# A helical minibinder for Ferrimonas acyl-CoA-binding protein

The starting design was an 89-residue minibinder with three helices, the second and third of which lay against its target, the acyl-CoA-binding protein from Ferrimonas. Nothing was measured experimentally: all structures and binding effects here are computational predictions.

Target sequence: MDQFEVVMERLQQQFERAVMQMRQLPYQVDSATKLRLYGLHQQARFGNNSRTVPAPWQTIEFSKYGAWQDVKGLSAEQAMRHYIELAEAIGRSQVCH

Starting binder sequence: DKEKKIAKIFREIEDEIEERYEKALKKIEPDSAAARRLRRSLRLTDRYIKALKKEALKSPDGEVKKIIKKAKKILKEVAKSLKKFPKEL

The binder gathered around a target loop and the helix following it. Binder residues T45, Y48, I74, E77 and V78 surrounded target W57, while binder R40, S41 and L44 met target F62. Farther along, helix 3 covered target T59 and I60, and the binder's last residue reached the target helix carrying S31, K34 and L35.

Each variant was made from the best design so far, called the template, and compared with it.

## The contact faces of helices 2 and 3

The first variant combined R37L and E77T. Binder R37 had rested on target S63 and G66, hydrogen-bonding to the G66 backbone and forming a salt bridge with target D70. Binder E77 had lain against target W57 and hydrogen-bonded to it.

Predicted binding was stronger, and both substitutions were kept. L37 and T77 retained the packing without the polar bonds, and binder R36 took over the salt bridge. Leucine may suit the shallow surface made by serine and glycine, though its effect cannot be separated from that of T77.

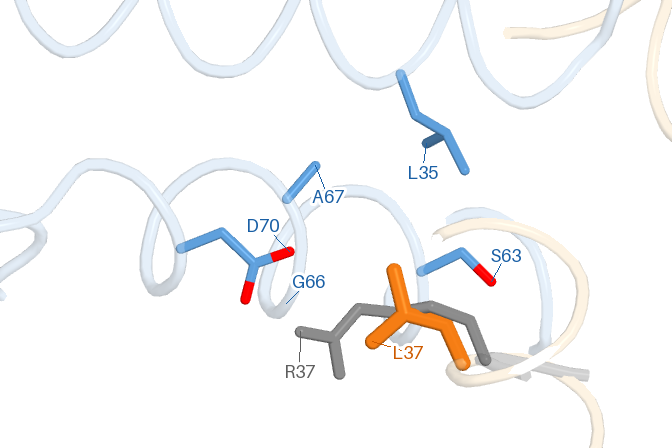
R37L near target S63, G66 and D70, with the old side chain gray, the new one orange and target residues blue. In every panel, a dashed line is a polar contact in that particular model; the discussion ignores those that don't recur across predictions.

Next came I28L and S81D. Binder I28 had only grazed target S31, while S81 had hydrogen-bonded to target T59 and to the backbone of T59 and I60.

The pair came out ahead in the prediction and became the template. L28 remained marginal. D81 kept the backbone bonds and settled against target Q58 and I60, while binder T77 reached target Q58 and binder F85 reached target S63. T59 and I60 begin a target helix, where exposed backbone NH groups generally welcome a negative charge, so aspartate plausibly served as a cap.

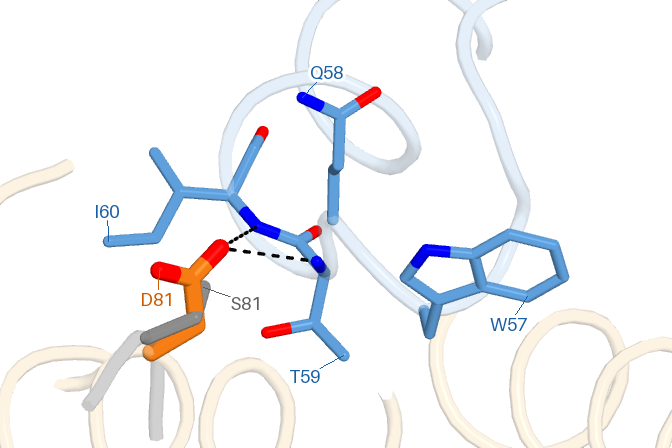
S81D beside target Q58, T59 and I60.

T45S was then paired with P86E. Binder T45 had touched target W57 and hydrogen-bonded to its backbone, and P86 had made a backbone hydrogen bond with target K34.

This variant was predicted to bind far worse, and the model could not place it reliably. Losing threonine's methyl group beside the tryptophan or losing proline's rigidity could have mattered, but there were no dependable contacts to check.

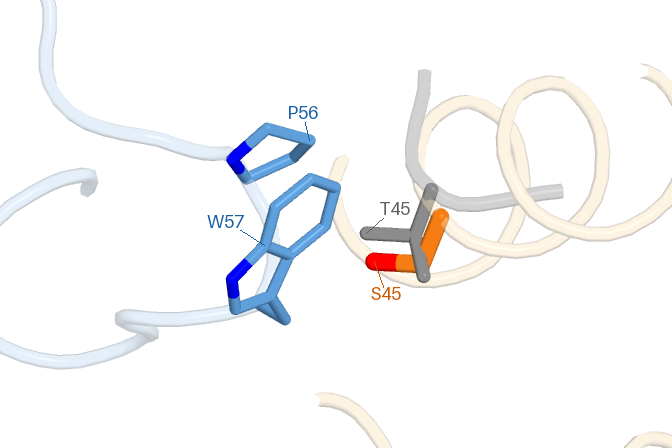
T45S beside target P56 and W57.

Another variant carried L28I and D81Y, restoring isoleucine near target S31 and replacing the aspartate that bonded to the backbone of target T59 and I60.

It fell far behind in the prediction. Y81 touched target Q58 but made no backbone bonds, and binder T77 lost its Q58 contact. Since I28 was as peripheral as before, loss of the helix cap is the likelier explanation.

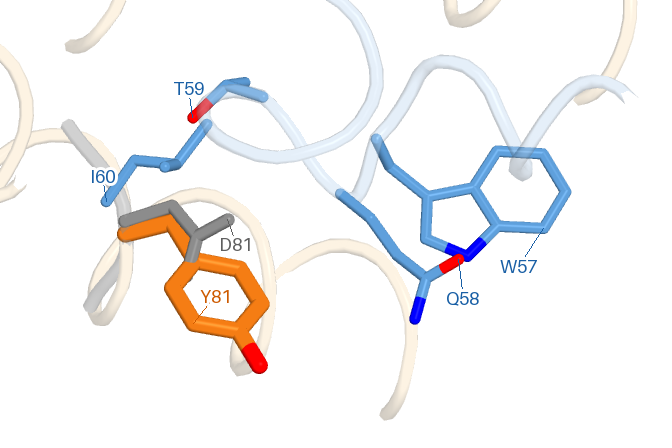
D81Y beside target Q58, T59 and I60.

## The rim near target S31 and K34

L28Q and P86K changed the binder leucine that skimmed target S31 and the proline whose backbone bonded to target K34.

Predicted binding was much weaker. Neither new residue held a lasting contact. Binder Y21 left target T59 as binder S41 moved onto it, and binder A34 left target S31 and A32 as binder A33 met A32. Such scattered changes suggest that the binder had shifted on the target.

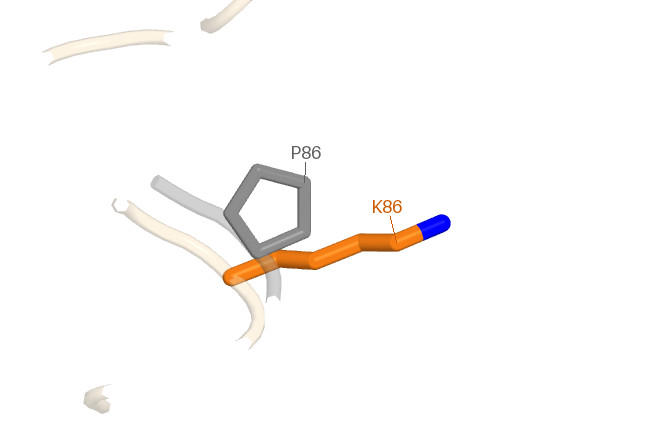
P86K, with the old binder laid onto the new pose and no target residue near enough to draw.

## Around the target's W57 loop

R40F and I74M altered the neighbors of two aromatic rings: binder R40 had leaned on target F62, and I74 on target W57.

By the model, this variant was far less likely to bind, and no trustworthy arrangement emerged. A rigid phenyl ring or a longer, unbranched methionine may have fitted poorly, but neither was tested alone.

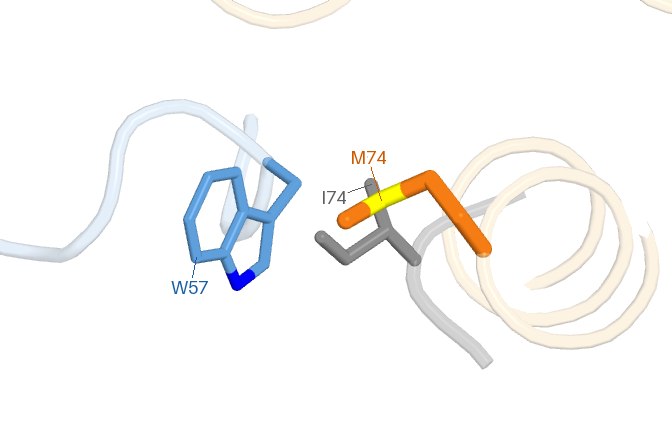
I74M next to target W57.

Position 74 changed again in I74T, this time with L82F. The old binder residues had touched target W57 and T59, respectively.

The prediction put this pair far behind. Both new residues kept those partners, binder D81 gained a hydrogen bond to target T59, and binder F85 lost target S63. These contacts hardly explain so large a drop. Threonine may have been too small and polar to cover the tryptophan, or phenylalanine too bulky for its place.

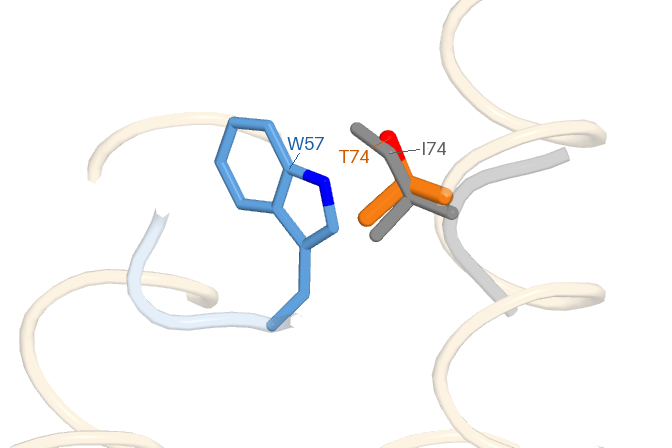
I74T next to target W57.

L37E and D81N both changed a charge. Binder L37 had covered target S63 and G66, while D81 had capped the target helix at T59 and I60.

The variant was predicted to bind worse. E37 kept the packing but brought a negative charge close to target D70. N81 preserved the backbone bonds yet no longer nestled against target I60, and binder T77 lost target Q58. Charge repulsion and a less effective, neutral cap are both plausible causes.

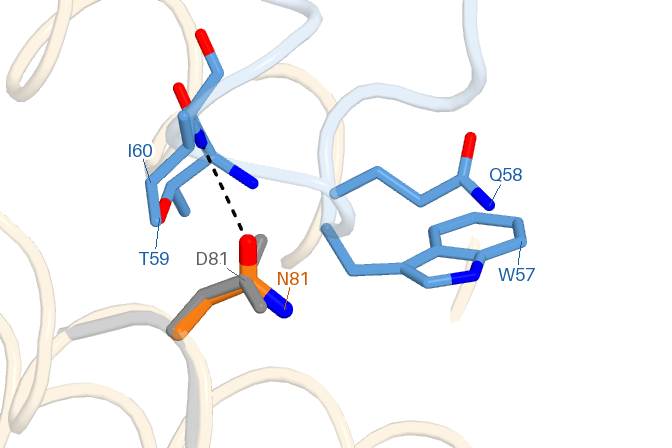
D81N beside target Q58, T59 and I60.

## The binder's C-terminal stretch

K87P and E88R replaced adjacent binder residues. K87 had brushed target K34, and E88 had rested against target I60.

Predicted binding weakened. P87 tucked against target L35, I60 and K64, while R88 scarcely reached K64. Binder F85 and P86 gained packing around target S31, but P86 lost its backbone bond and binder L89 left target S31 and L35. The added proline probably redirected the tail, sacrificing more than it gained.

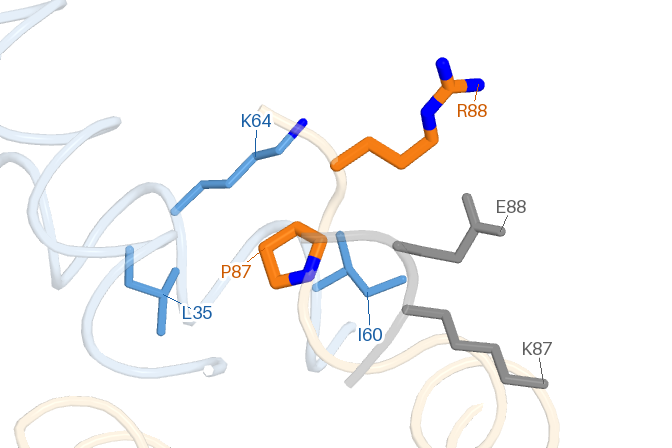
K87P and E88R near target L35, I60 and K64, with the old binder laid onto the new pose.

L82I came with P86S. Binder L82 had lain against target T59, and P86 had supplied the backbone bond to target K34.

This combination came out behind in the prediction. I82 still met T59, but S86 found no consistent partner, and binder D81 lost its bond to the target I60 backbone. Either a more flexible serine or isoleucine's different branching could have unsettled this end of helix 3.

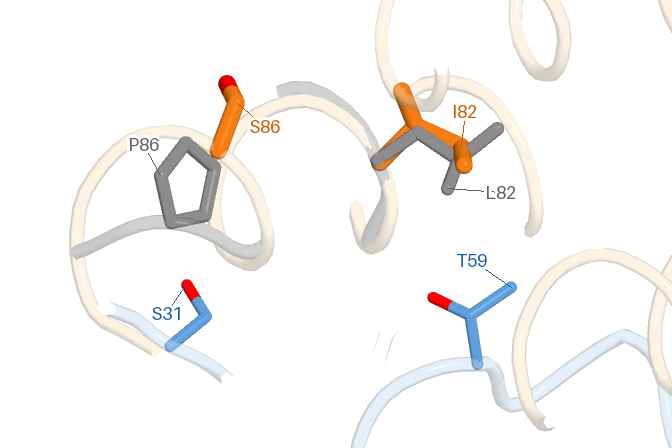
P86S and L82I with target S31 and T59.

## From target T59 across to the S31 helix

Y21N and S41Q altered helices 1 and 2. Binder Y21 had touched target T59, while S41 had hydrogen-bonded to the target P56 backbone and sat against F62.

The model rated binding far less likely and gave no reliable placement. Glutamine may have been too long for serine's niche, and asparagine too short to stand in for tyrosine.

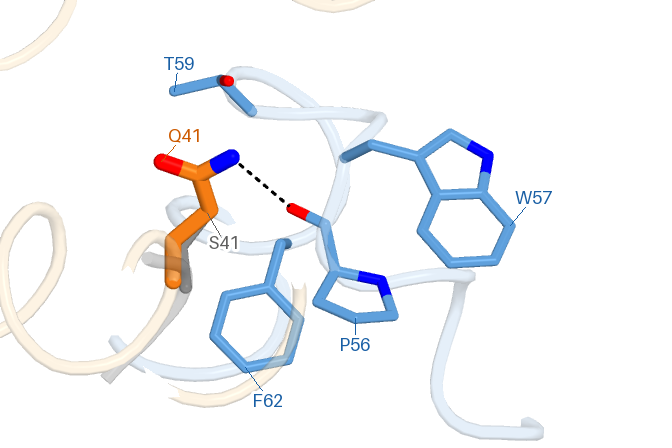
S41Q among target P56, W57, T59 and F62.

In the next variant, S32A accompanied P86L. Binder S32 had made glancing contact with target A32, and P86 had bonded through its backbone to target K34.

Predicted binding was far weaker, and neither replacement stayed in contact. Binder A33 and F85 gained contacts, but binder Y21 lost target T59, binder A34 lost target A32, and the salt bridge to target D70 disappeared. Glutamate, lysine, serine and leucine at position 86 had now all accompanied setbacks, suggesting a role for proline's shape, although each came with another substitution.

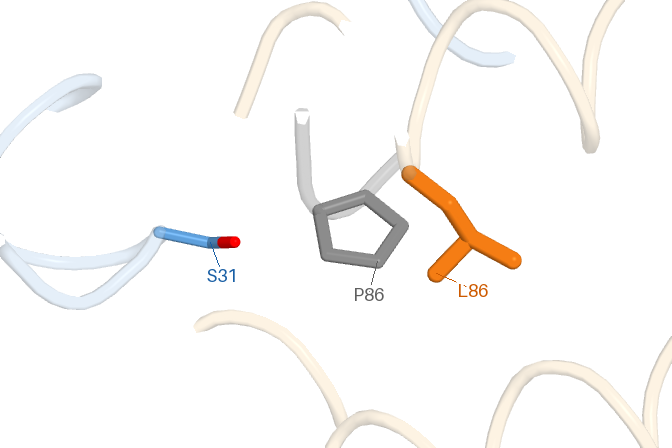
P86L near target S31.

A33Q and L82A enlarged one binder side chain and trimmed another. A33 had just reached target D70, and L82 had rested on target T59.

Predicted binding was about the same, so the template stayed. Q33 met target A67 and hydrogen-bonded to D70, and binder L37 also reached A67. Meanwhile, A82 nearly lost T59, binder D81 lost its target Q58 contact and I60 backbone bond, and binder P86 lost its bond to target K34. Gains on helix 2 may have offset losses on helix 3.

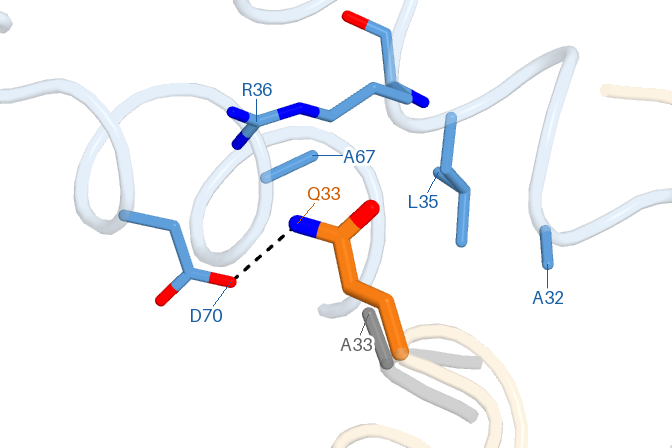
A33Q near target A32, A67 and D70.

R40K and L89V were both conservative substitutions. Binder R40 had leaned on target F62, and L89 on target S31, K34 and L35.

The variant was predicted to bind better, and both substitutions entered the template. K40 and V89 kept the same partners, so the contacts do not explain the gain. Somewhat smaller side chains may simply have fitted more easily.

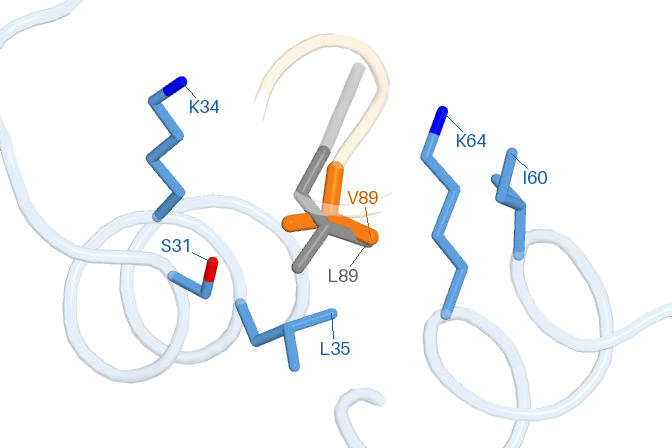
L89V near target S31, K34 and L35.

L28R and D81I were tried on this new template. Binder L28 had been at the fringe of target S31, while D81 had touched target Q58 and I60 and bonded to the T59 and I60 backbone.

The pair finished far behind in the prediction, without a dependable bound structure. Isoleucine's side chain cannot accept hydrogen bonds, so the result fits a need for a cap at position 81, though the arginine may also have contributed.

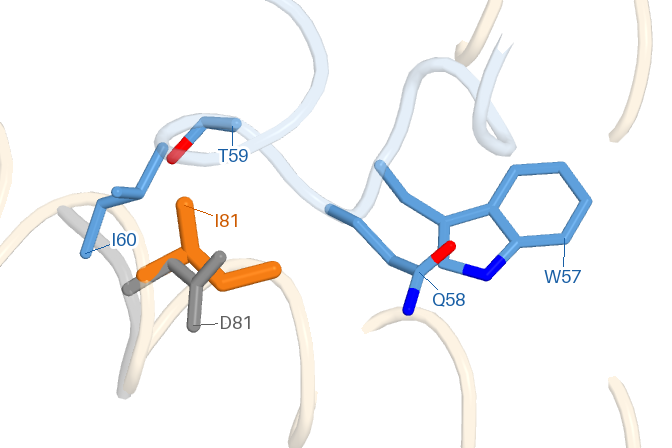
D81I beside target Q58, T59 and I60, with the variant laid onto the earlier design's pose.

S32D and A33L changed the entrance to binder helix 2. Both old residues had lightly touched target A32, and A33 had also skimmed target D70.

Predicted binding was stronger, and both were carried forward. Binder D32 settled against target A32, binder L33 spread over target A32, L35 and R36, and binder L37 reached target A67. The charges looked less favorable: binder D32 sat near target D30, and binder R36 lost its salt bridge and lay near the target's own R36. The added nonpolar packing probably outweighed those costs, though neither substitution was isolated.

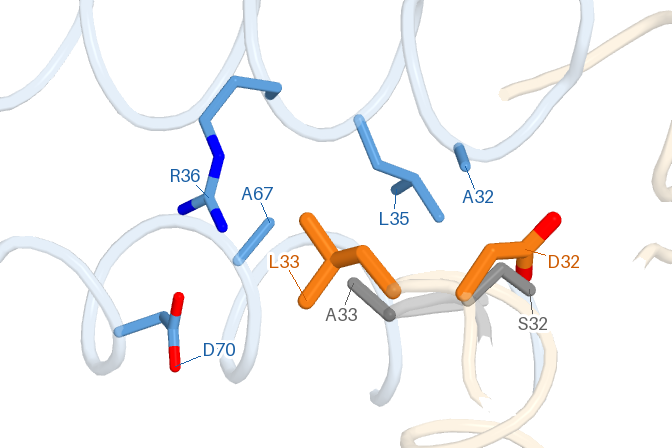
A33L and S32D near target A32, L35, R36 and D70.

## The assembled interface

That last variant was the best design overall, carrying I28L, S32D, A33L, L37 from R37L, R40K, E77T, S81D and L89V. It was predicted to bind far better than the start, and its interface was modelled with confidence.

Final binder sequence: DKEKKIAKIFREIEDEIEERYEKALKKLEPDDLAARLLRKSLRLTDRYIKALKKEALKSPDGEVKKIIKKAKKILKTVAKDLKKFPKEV

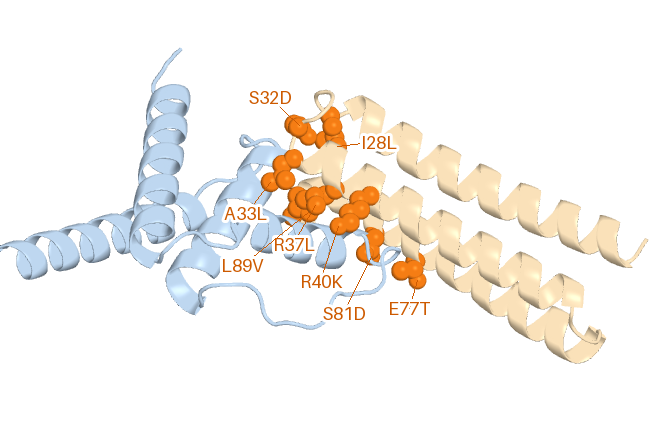
The final complex, with the target pale blue, the binder pale orange and side chains that differ from the start as orange spheres.

## What this target wants from a binder

Because substitutions came in pairs, preferences at single positions are inferences. The predictions favor a largely nonpolar cradle for target W57, built from binder T45, Y48, I74, T77 and V78. Beside it, a small hydrogen-bonding S41 and a hydrophobic L44 meet target P56 and F62, with binder K40 alongside F62. At binder position 81, they favor a short hydrogen-bond acceptor, preferably aspartate, facing the backbone of target T59 and I60.

Around that center, the predictions favor leucines at binder positions 33 and 37, covering the target surfaces near A32 and L35 and near S63 and G66. They also favor keeping binder Y21 and L82 against target T59, proline at 86, and a compact hydrophobic residue such as valine at 89.

By the model, the changes to avoid in the binder are bulky or nonpolar residues at 81, replacing P86 or adding a proline after it, and an acid at 37 close to target D70. Variants that replaced I74, shrank T45, enlarged S41 or put a ring at 40 were all predicted to bind far worse, so even modest changes around the target's W57 loop deserve caution.